The starting design is a 63-residue minibinder that sits against a ketopantoate reductase N-terminal domain-containing protein from Actinomycetes.

Target sequence: MTESPWSVAVVGPGGVGGLVGALLTRAGHPVVYVARPDTVAALTASGLDVSSVQYGDFHVPAAAVPRLASPVDVCVVAVKATTLGAALDCVPAQVLGDSLLLPLLNGVDHMTVLRRSFPAA

Starting binder: MSMEEAVRSFAEKLAKVFREEGDDVSYDIEEDEDGNLYLYFYDDNGVLFTARASKENFEFLYQ

Structure prediction before any mutation:
């Protein structure tokens, strides 16, 4: 049986959320990041650079939107609790529908350093 | 599909992705007294992340 790829939204592209999204992208899963407009512009232009002792250094293209407009199978929420309400407004419940929502309770941000690529325009 | 089944299905797919990258991860799904589900994702070096599962209920995130 051929495994169908799950589509994934990642709210907050830093830390563990960014790493999970980057690895899923390399494995052929559709990933969209949901972020503030300036972050969306940077990700769209430059993608995501991963710097990881465990996984090495690599680059992936990064699809990003400021507001989720299409359904996904899973929504990973990787923002701090203080920004969660505003971030969740960017993923409307009617778009999520029956999506699995996975808010991260802790970050291991120091395990992997993720940097957005910002090439000079 | 139950919420636990959905969490387990995603956890299996994600674990496969990590293992293809050379990290032999495991996961556990736990339920607390109130019925909340938690996903623990880890390898031999420790916990990679912990997540709380939800479908459409954001209120637990503010408590």
């Amino acid at each position: 049986m051929t495994e169908s790829p799950w589509s994934v939204a990642v709210v907050g592209p830093g830390g563990v959320g960014g790493l999970v999204g980057a690895l899923l992208t390399r494995a052929g899963h559709p990933v969209v990041y949901v972020a503030r407009p300036d972050t969306v512009a940077a990700l769209t232009a430059s993608g995501l650079d991963v710097s990881s002792v465990q996984y090495g250094d690599f680059h992936v293209p990064a699809a990003a939107v400021p507001r989720l407009a299409s359904p996904v199978d899973v929504c990973v929420v990787a923002v701090k609790a203080t920004t969660l309400g505003a971030a969740l407004d960017c993923v409307p419940a009617q778009v999520l529908g029956d999506s699995l929502l996975l808010p991260l309770l802790n970050g291991v941000d120091h395990m992997t350093v993720l940097r957005r690529s910002f090439p000079a325009a | 599909m139950s919420m636990e089944e959905a969490v387990r299905s995603f956890a299996e797919k994600l674990a496969k992705v990590f293992r293809e990258e050379g990290d032999d991860v495991s996961y556990d799904i736990e339920e607390d007294e109130d019925g909340n589900l938690y996903l623990y994702f880890y390898d031999d070096n420790g916990v990679l992340f912990t997540a709380r599962a939800s479908k459409e209920n954001f209120e637990f995130l503010y408590q």

Every structure here is computed, and every verdict on binding is a prediction from the modeled interface, not a measurement.

The binder's first helix lays Val7, Phe10, Leu14, Val17 and Phe18 across a hydrophobic surface that includes target Trp6, Leu23, Leu24, Leu100 and Leu102. Its third strand makes backbone hydrogen bonds with target Pro103 and Leu105, and its second helix covers target Leu96 and Leu101. Each trial alters the baseline, the best design so far, and substitutions carry forward only where stated.

Trial 1 makes L14Q and E56K. Binder Leu14 rests on target Leu24, while Glu56 has no steady partner. In simulations of the complex, the variant is predicted to bind far less favorably than the baseline. No reliable pose emerges, plausibly because glutamine brings a polar amide into a hydrophobic contact.

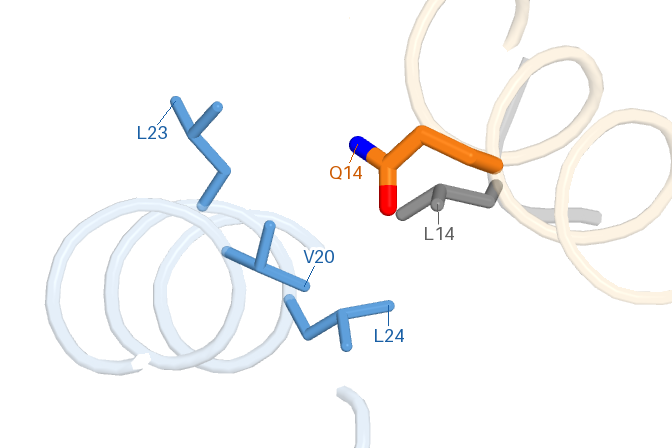
L14Q near target Val20, Leu23 and Leu24, with the old side chain gray, the new one orange and target residues blue. In every panel, a dashed line is a polar contact in that particular model; the text counts only contacts that most of the models share.

Trial 2 combines K13Y, E21L, F49L and T50S. On the target, Lys13 touches Trp6, Glu21 forms a salt bridge with Arg26, Phe49 covers Val16 and Leu104, and Thr50 pairs with Leu105. This binder is a far weaker predicted hit than the baseline. It cannot be placed with confidence, so contacts cannot identify the cause.

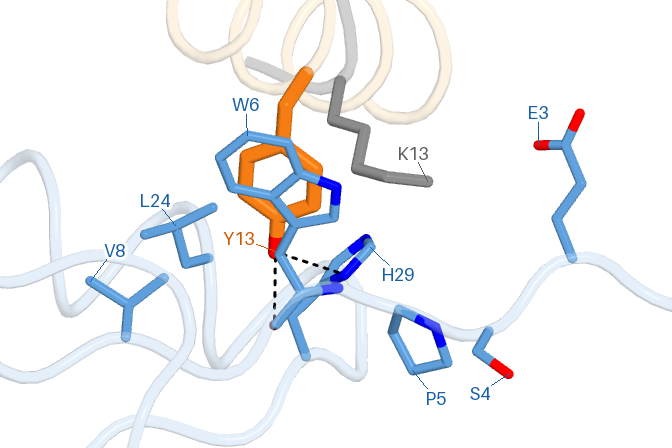
K13Y near target Trp6, Leu24 and His29.

Trial 3 makes R52Y and Y62L. Binder Arg52 pairs with target Pro103 and lies on Leu105; Tyr62 grazes target Leu84. In the model, the pair appears neutral. Tyr52 keeps both contacts, as expected when the hydrogen bond uses the backbone, though the pose shifts and some contacts elsewhere disappear.

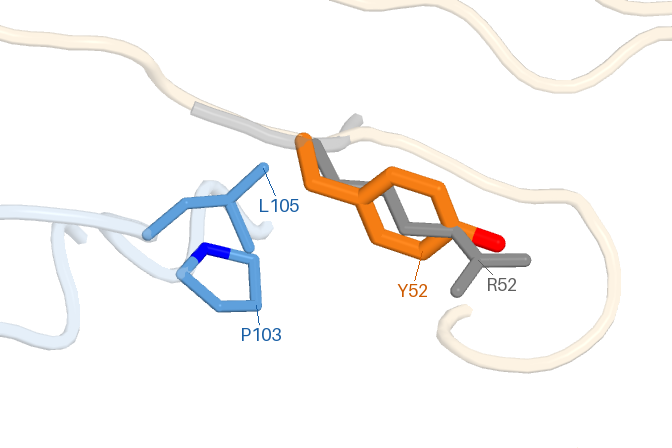
R52Y beside target Pro103 and Leu105.

Trial 4 pairs K13Y with K55Y, replacing lysines that rest on target Trp6 and brush target Asp98 and Ser99, respectively. The variant is predicted to bind about as favorably as the baseline. Tyr13 adds target Leu24 and a hydrogen bond to His29, and Tyr55 reaches target Leu100, so extra contacts alone guarantee no gain.

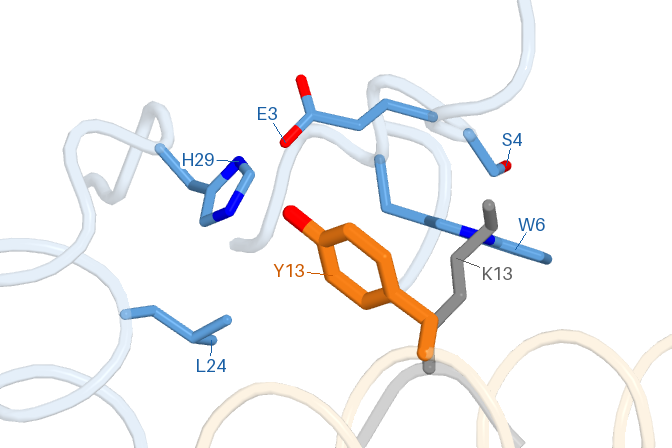
K13Y among target Trp6, Leu24 and His29.

Trial 5 makes K13I and E20Q. Binder Lys13 lies on target Trp6, and Glu20 has no steady contact. The result is a stronger predicted hit and becomes the baseline. Ile13 meets both target Trp6 and His29, while Gln20 only skims target Ala27. A compact hydrophobic group probably suits those rings, though neither substitution is tested alone.

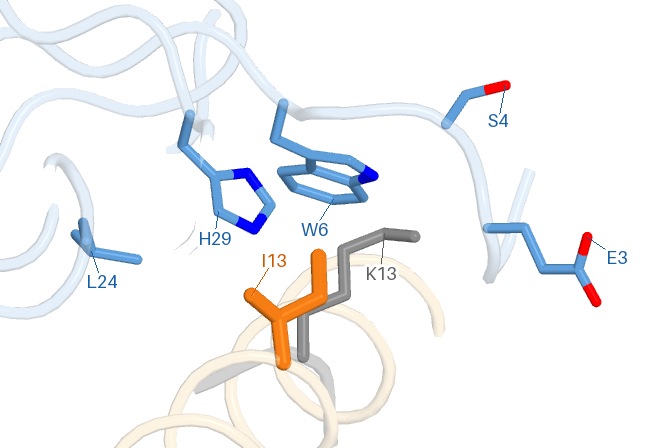
K13I near target Trp6, Leu24 and His29.

Trial 6 combines V7A, F10Y, F49L and E56R. On the target, Val7 touches Leu100, Phe10 nestles among Trp6, Leu24, Val74, Val76 and Leu102, and Phe49 covers Val16 and Leu104; binder Glu56 is free. The set appears to compromise modeled binding. Tyr10 loses target Leu24 and Val76, and Ala7 and Leu49 make only glancing contact. Looser packing likely outweighs Arg56 reaching target Ala93 and Leu96.

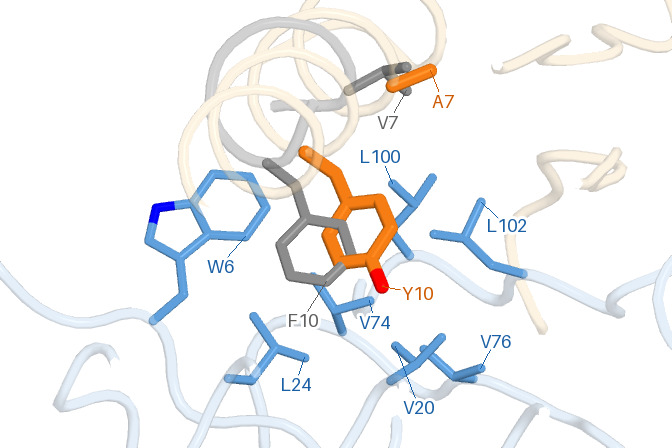
F10Y and V7A near target Trp6, Val74, Leu100 and Leu102.

Trial 7 makes V7A and F49S, at the binder's contacts with target Leu100 and with Val16 and Leu104. In simulation, the variant is predicted to bind far less favorably than the baseline. No dependable pose is found, perhaps because both substitutions remove hydrophobic bulk and serine is also polar.

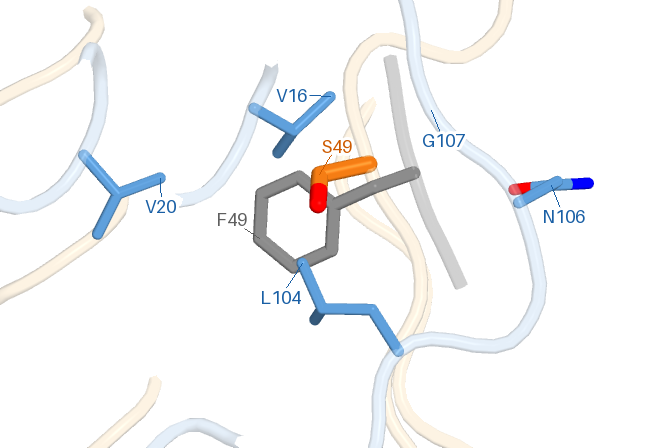
F49S, laid onto the earlier pose, near target Val16, Val20 and Leu104.

Trial 8 makes F18Y and F58Q. Binder Phe18 lies against target Leu23 and Tyr55, and Phe58 now rests on target Ala93. This is a stronger predicted hit, and both substitutions join the baseline. The pose shifts, Tyr18 keeps the same partners, and Gln58 touches target Leu100 while hydrogen bonding to the backbone of Ser99 and Leu101. An amide can satisfy exposed backbone groups as a phenyl ring cannot, which may contribute to the gain.

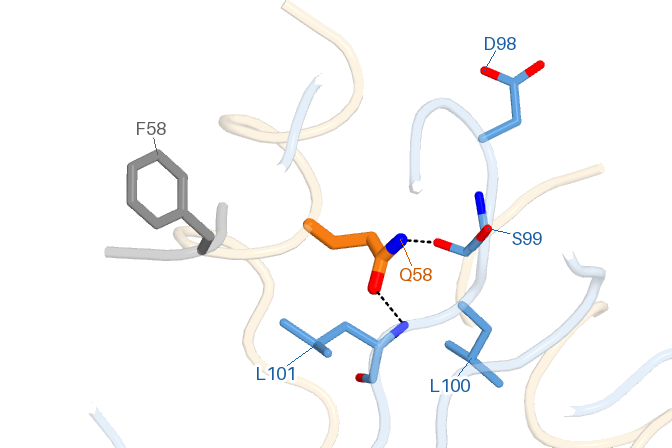
F58Q near target Ser99, Leu100 and Leu101, with the old binder laid onto the new pose.

Trial 9 makes E21A and F49L. Binder Glu21 touches target Leu23 and Tyr55 and pairs with Arg26; Phe49 covers target Val16 and Leu104. The computed effect appears neutral. Ala21 loses the salt bridge and Leu49 retains target Leu104, suggesting that the bridge is dispensable and leucine is enough here.

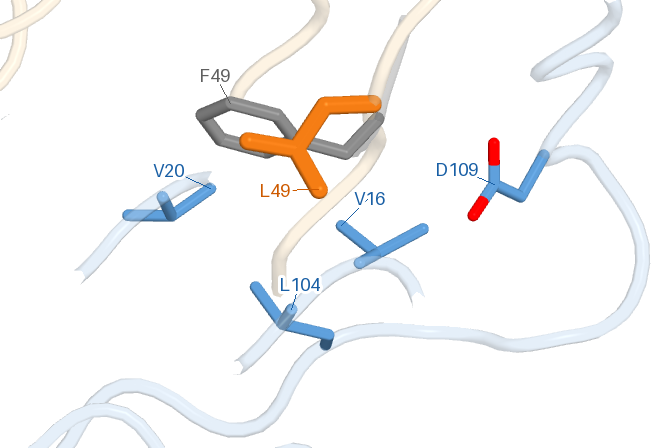
F49L near target Val16, Val20 and Leu104.

Trial 10 combines A6Q, Q20R, R52Y and Y62R. On the target, Ala6 touches Leu100, Gln20 skims Ala27, Arg52 lies along Pro103 and Leu105, and Tyr62 rests on Asp98. The variant is predicted to bind more favorably, and all four substitutions enter the baseline. Gln6 adds a hydrogen bond to the backbone of target Asp98, Tyr52 preserves the strand contacts, and the arginines touch only lightly. The new bond is a plausible but unisolated cause.

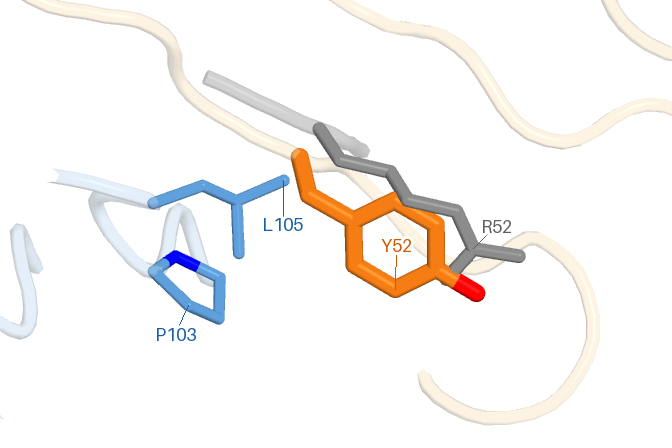
R52Y alongside target Pro103 and Leu105.

Trial 11 makes T50V, Y52F, Q58Y and L61F. Binder Thr50 and Tyr52 pair with the target strand, Gln58 bonds to target Ser99 and Leu101, and Leu61 sits among target Ala93, Leu96 and Leu101. This binder is a weaker predicted hit than the baseline. Tyr58 has no steady contact while the other three keep theirs, which points to the lost glutamine bonds.

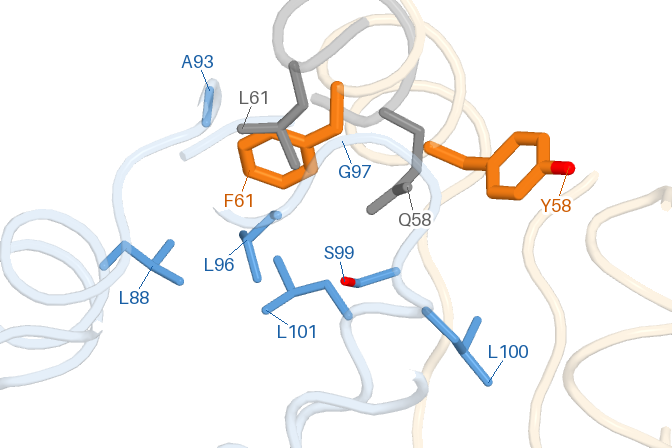
L61F and Q58Y near target Ala93, Leu96, Ser99 and Leu101.

Trial 12 changes the first helix with F10Y, I13L, L14Q and E21D. On the target, Phe10 fills the pocket by Val74, Ile13 meets Trp6 and His29, Leu14 touches Leu24, and Glu21 pairs with Arg26. The set appears to compromise modeled binding severely. The pose is uncertain, as with the earlier L14Q variant; polar groups on the hydrophobic face are a likely cause.

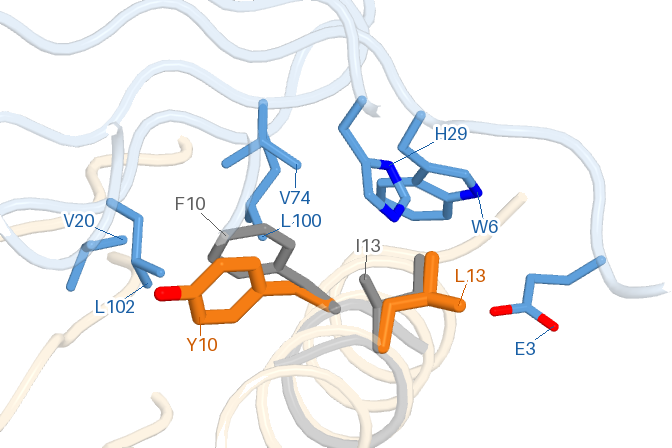
F10Y and I13L, laid onto the earlier pose, near target Trp6, His29 and Val74.

Trial 13 makes Q6L and Y18Q. Binder Gln6 bonds to target Asp98, and Tyr18 lies against target Leu23 and Tyr55. In simulation, the variant is predicted to bind far less favorably than the baseline. Leu6 touches target Trp6 and Leu100 but cannot make the bond, and Gln18 scarcely reaches the ring's former partners. Either loss could matter.

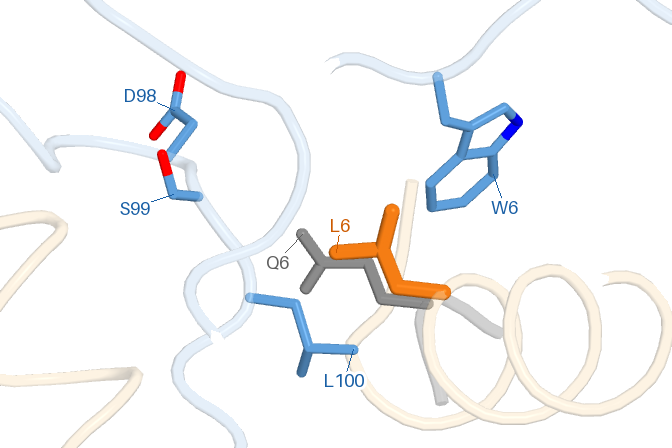
Q6L near target Trp6, Asp98 and Leu100.

Trial 14 makes F10K and R20K. Binder Phe10 occupies the hydrophobic pocket, while Arg20 grazes target Ala27. The result is a far weaker predicted hit. The pose shifts, Lys10 loses target Leu24, Val76 and Leu102, and binder Gln6 loses its hydrogen bond. The cost of burying a charge is the likeliest explanation.

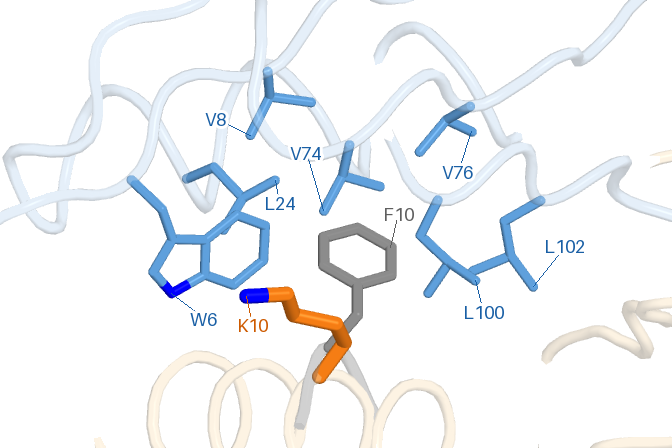
F10K among target Trp6, Leu24, Val74, Val76 and Leu102.

Trial 15 combines M3E, V7F, R20Q and D23K. On the target, Met3 brushes Leu100, Val7 rests on it, Arg20 skims Ala27, and Asp23 hydrogen bonds to Gln54 and Tyr55. Modeled binding appears to suffer greatly. Lys23 bonds to the backbone of target Gln54 but not to Tyr55, Phe7 adds target Leu102, and Gln58 loses its bond to target Ser99. Disrupted hydrogen bonding and crowding may both contribute.

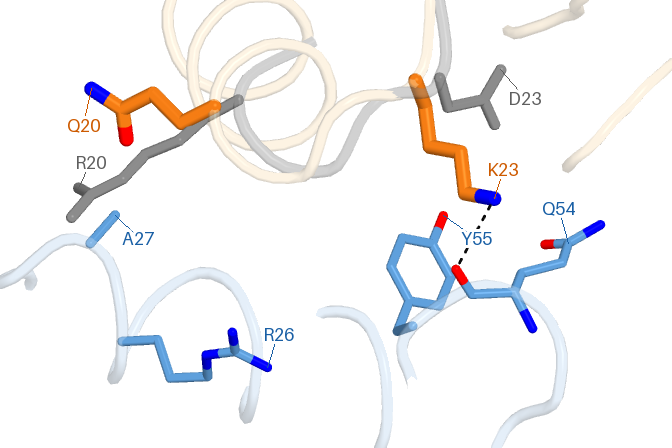
D23K and R20Q near target Arg26, Ala27, Gln54 and Tyr55.

Trial 16 makes Y18R and Y40F. Binder Tyr18 contacts target Leu23 and Tyr55; Tyr40, on the second strand, has no steady partner. The variant is predicted to bind far less favorably than the baseline. Yet Arg18 keeps both partners and bonds to target Tyr55, and Phe40 reaches target Val113 and Phe118. The contacts do not explain the drop, though a charge may suit this site poorly.

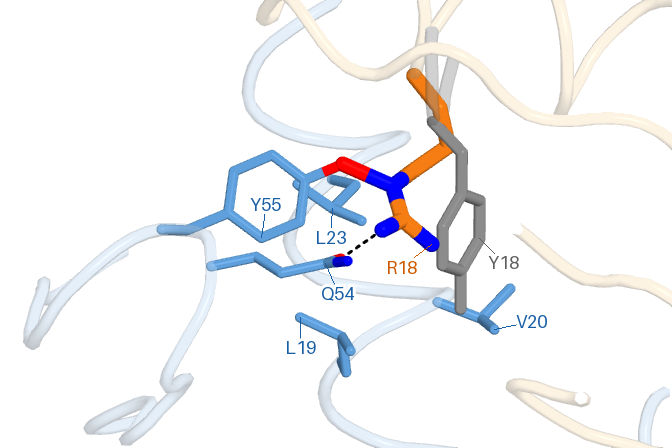
Y18R near target Leu19, Leu23 and Tyr55.

Trial 17 makes I13V, F49V, T50I and L61Y. On the target, Ile13 meets Trp6 and His29, Phe49 covers Val16 and Leu104, Thr50 pairs with Leu105, and Leu61 touches Ala93, Leu96 and Leu101. This binder is a weaker predicted hit. Val49 makes only faint contact and Tyr61 trades target Leu96 for Leu88, which may outweigh new backbone bonds to target Asn106.

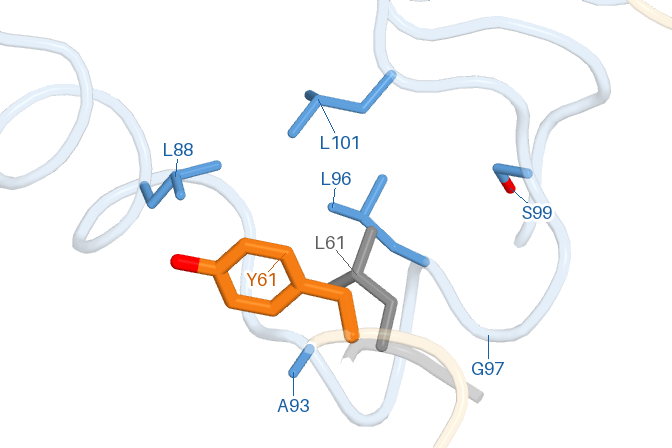
L61Y near target Leu88, Ala93, Leu96 and Leu101.

Trial 18 combines R20N, T50V, A51L and L61M. On the target, Arg20 grazes Ala27, Thr50 pairs with Leu105, Ala51 touches Leu102 and Leu104, and Leu61 sits by Leu96. In the model, the set appears neutral. Asn20 loses contact, while Val50, Leu51 and Met61 keep their partners, suggesting that these sites accept other nonpolar side chains.

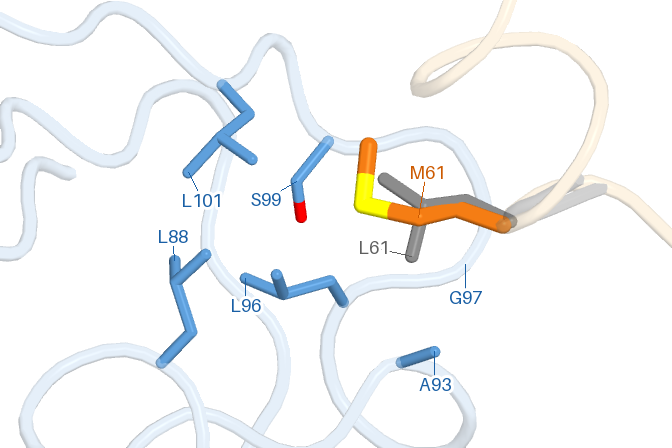
L61M near target Ala93, Leu96 and Leu101.

Trial 19 makes Q6Y, D23Y, Y52I and L61E. On the target, Gln6 bonds to Asp98, Asp23 to Gln54 and Tyr55, and Tyr52 to Pro103, while Leu61 covers the patch around Leu96. In simulation, the variant is predicted to bind far less favorably than the baseline. Tyr6 bonds to the backbone of target Asp73 and Ile52 stays paired, but Tyr23 loses the loop's hydrogen bonds and Glu61 has no steady contact. Those losses probably dominate.

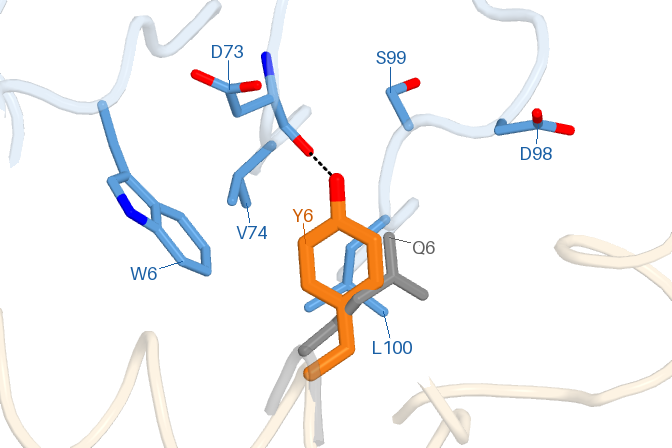
Q6Y near target Trp6, Asp73, Ser99 and Leu100.

The best design overall comes from trial 10. It carries A6Q, K13I, F18Y, E20R, R52Y, F58Q and Y62R, and is predicted to bind far more favorably than the start.

Final binder: MSMEEQVRSFAEILAKVYRREGDDVSYDIEEDEDGNLYLYFYDDNGVLFTAYASKENQEFLRQ

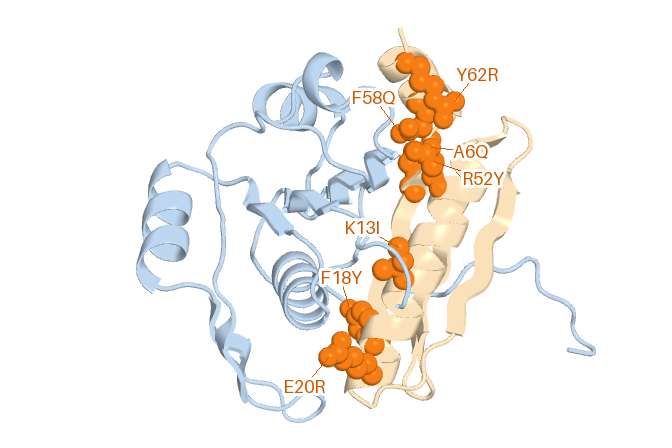
The final complex, with the target pale blue, the binder pale orange and side chains that differ from the start as orange spheres.

The predictions favor a binder whose first helix presents a hydrophobic face: Phe10 in the pocket lined by target Trp6, Leu24, Val74, Val76 and Leu102, with binder Val7, Ile13 and Leu14 around it and an aromatic ring at 18. On the third strand, they favor phenylalanine or perhaps leucine at 49, while 50 and 52 pair through the backbone and tolerate some variety. Binder position 61 suits leucine or methionine.

Around that core, they favor hydrogen bonds from binder Gln6 and Gln58 to the target backbone from Asp98 to Leu101, and from binder Asp23 to target Gln54 and Tyr55. Because substitutions come in groups, each preference is an inference. The changes to avoid are polar or charged groups at binder positions 10, 14 and 61, loss of the ring at 18, small side chains at 49, and replacement of the hydrogen-bonding residues at 6, 23 and 58.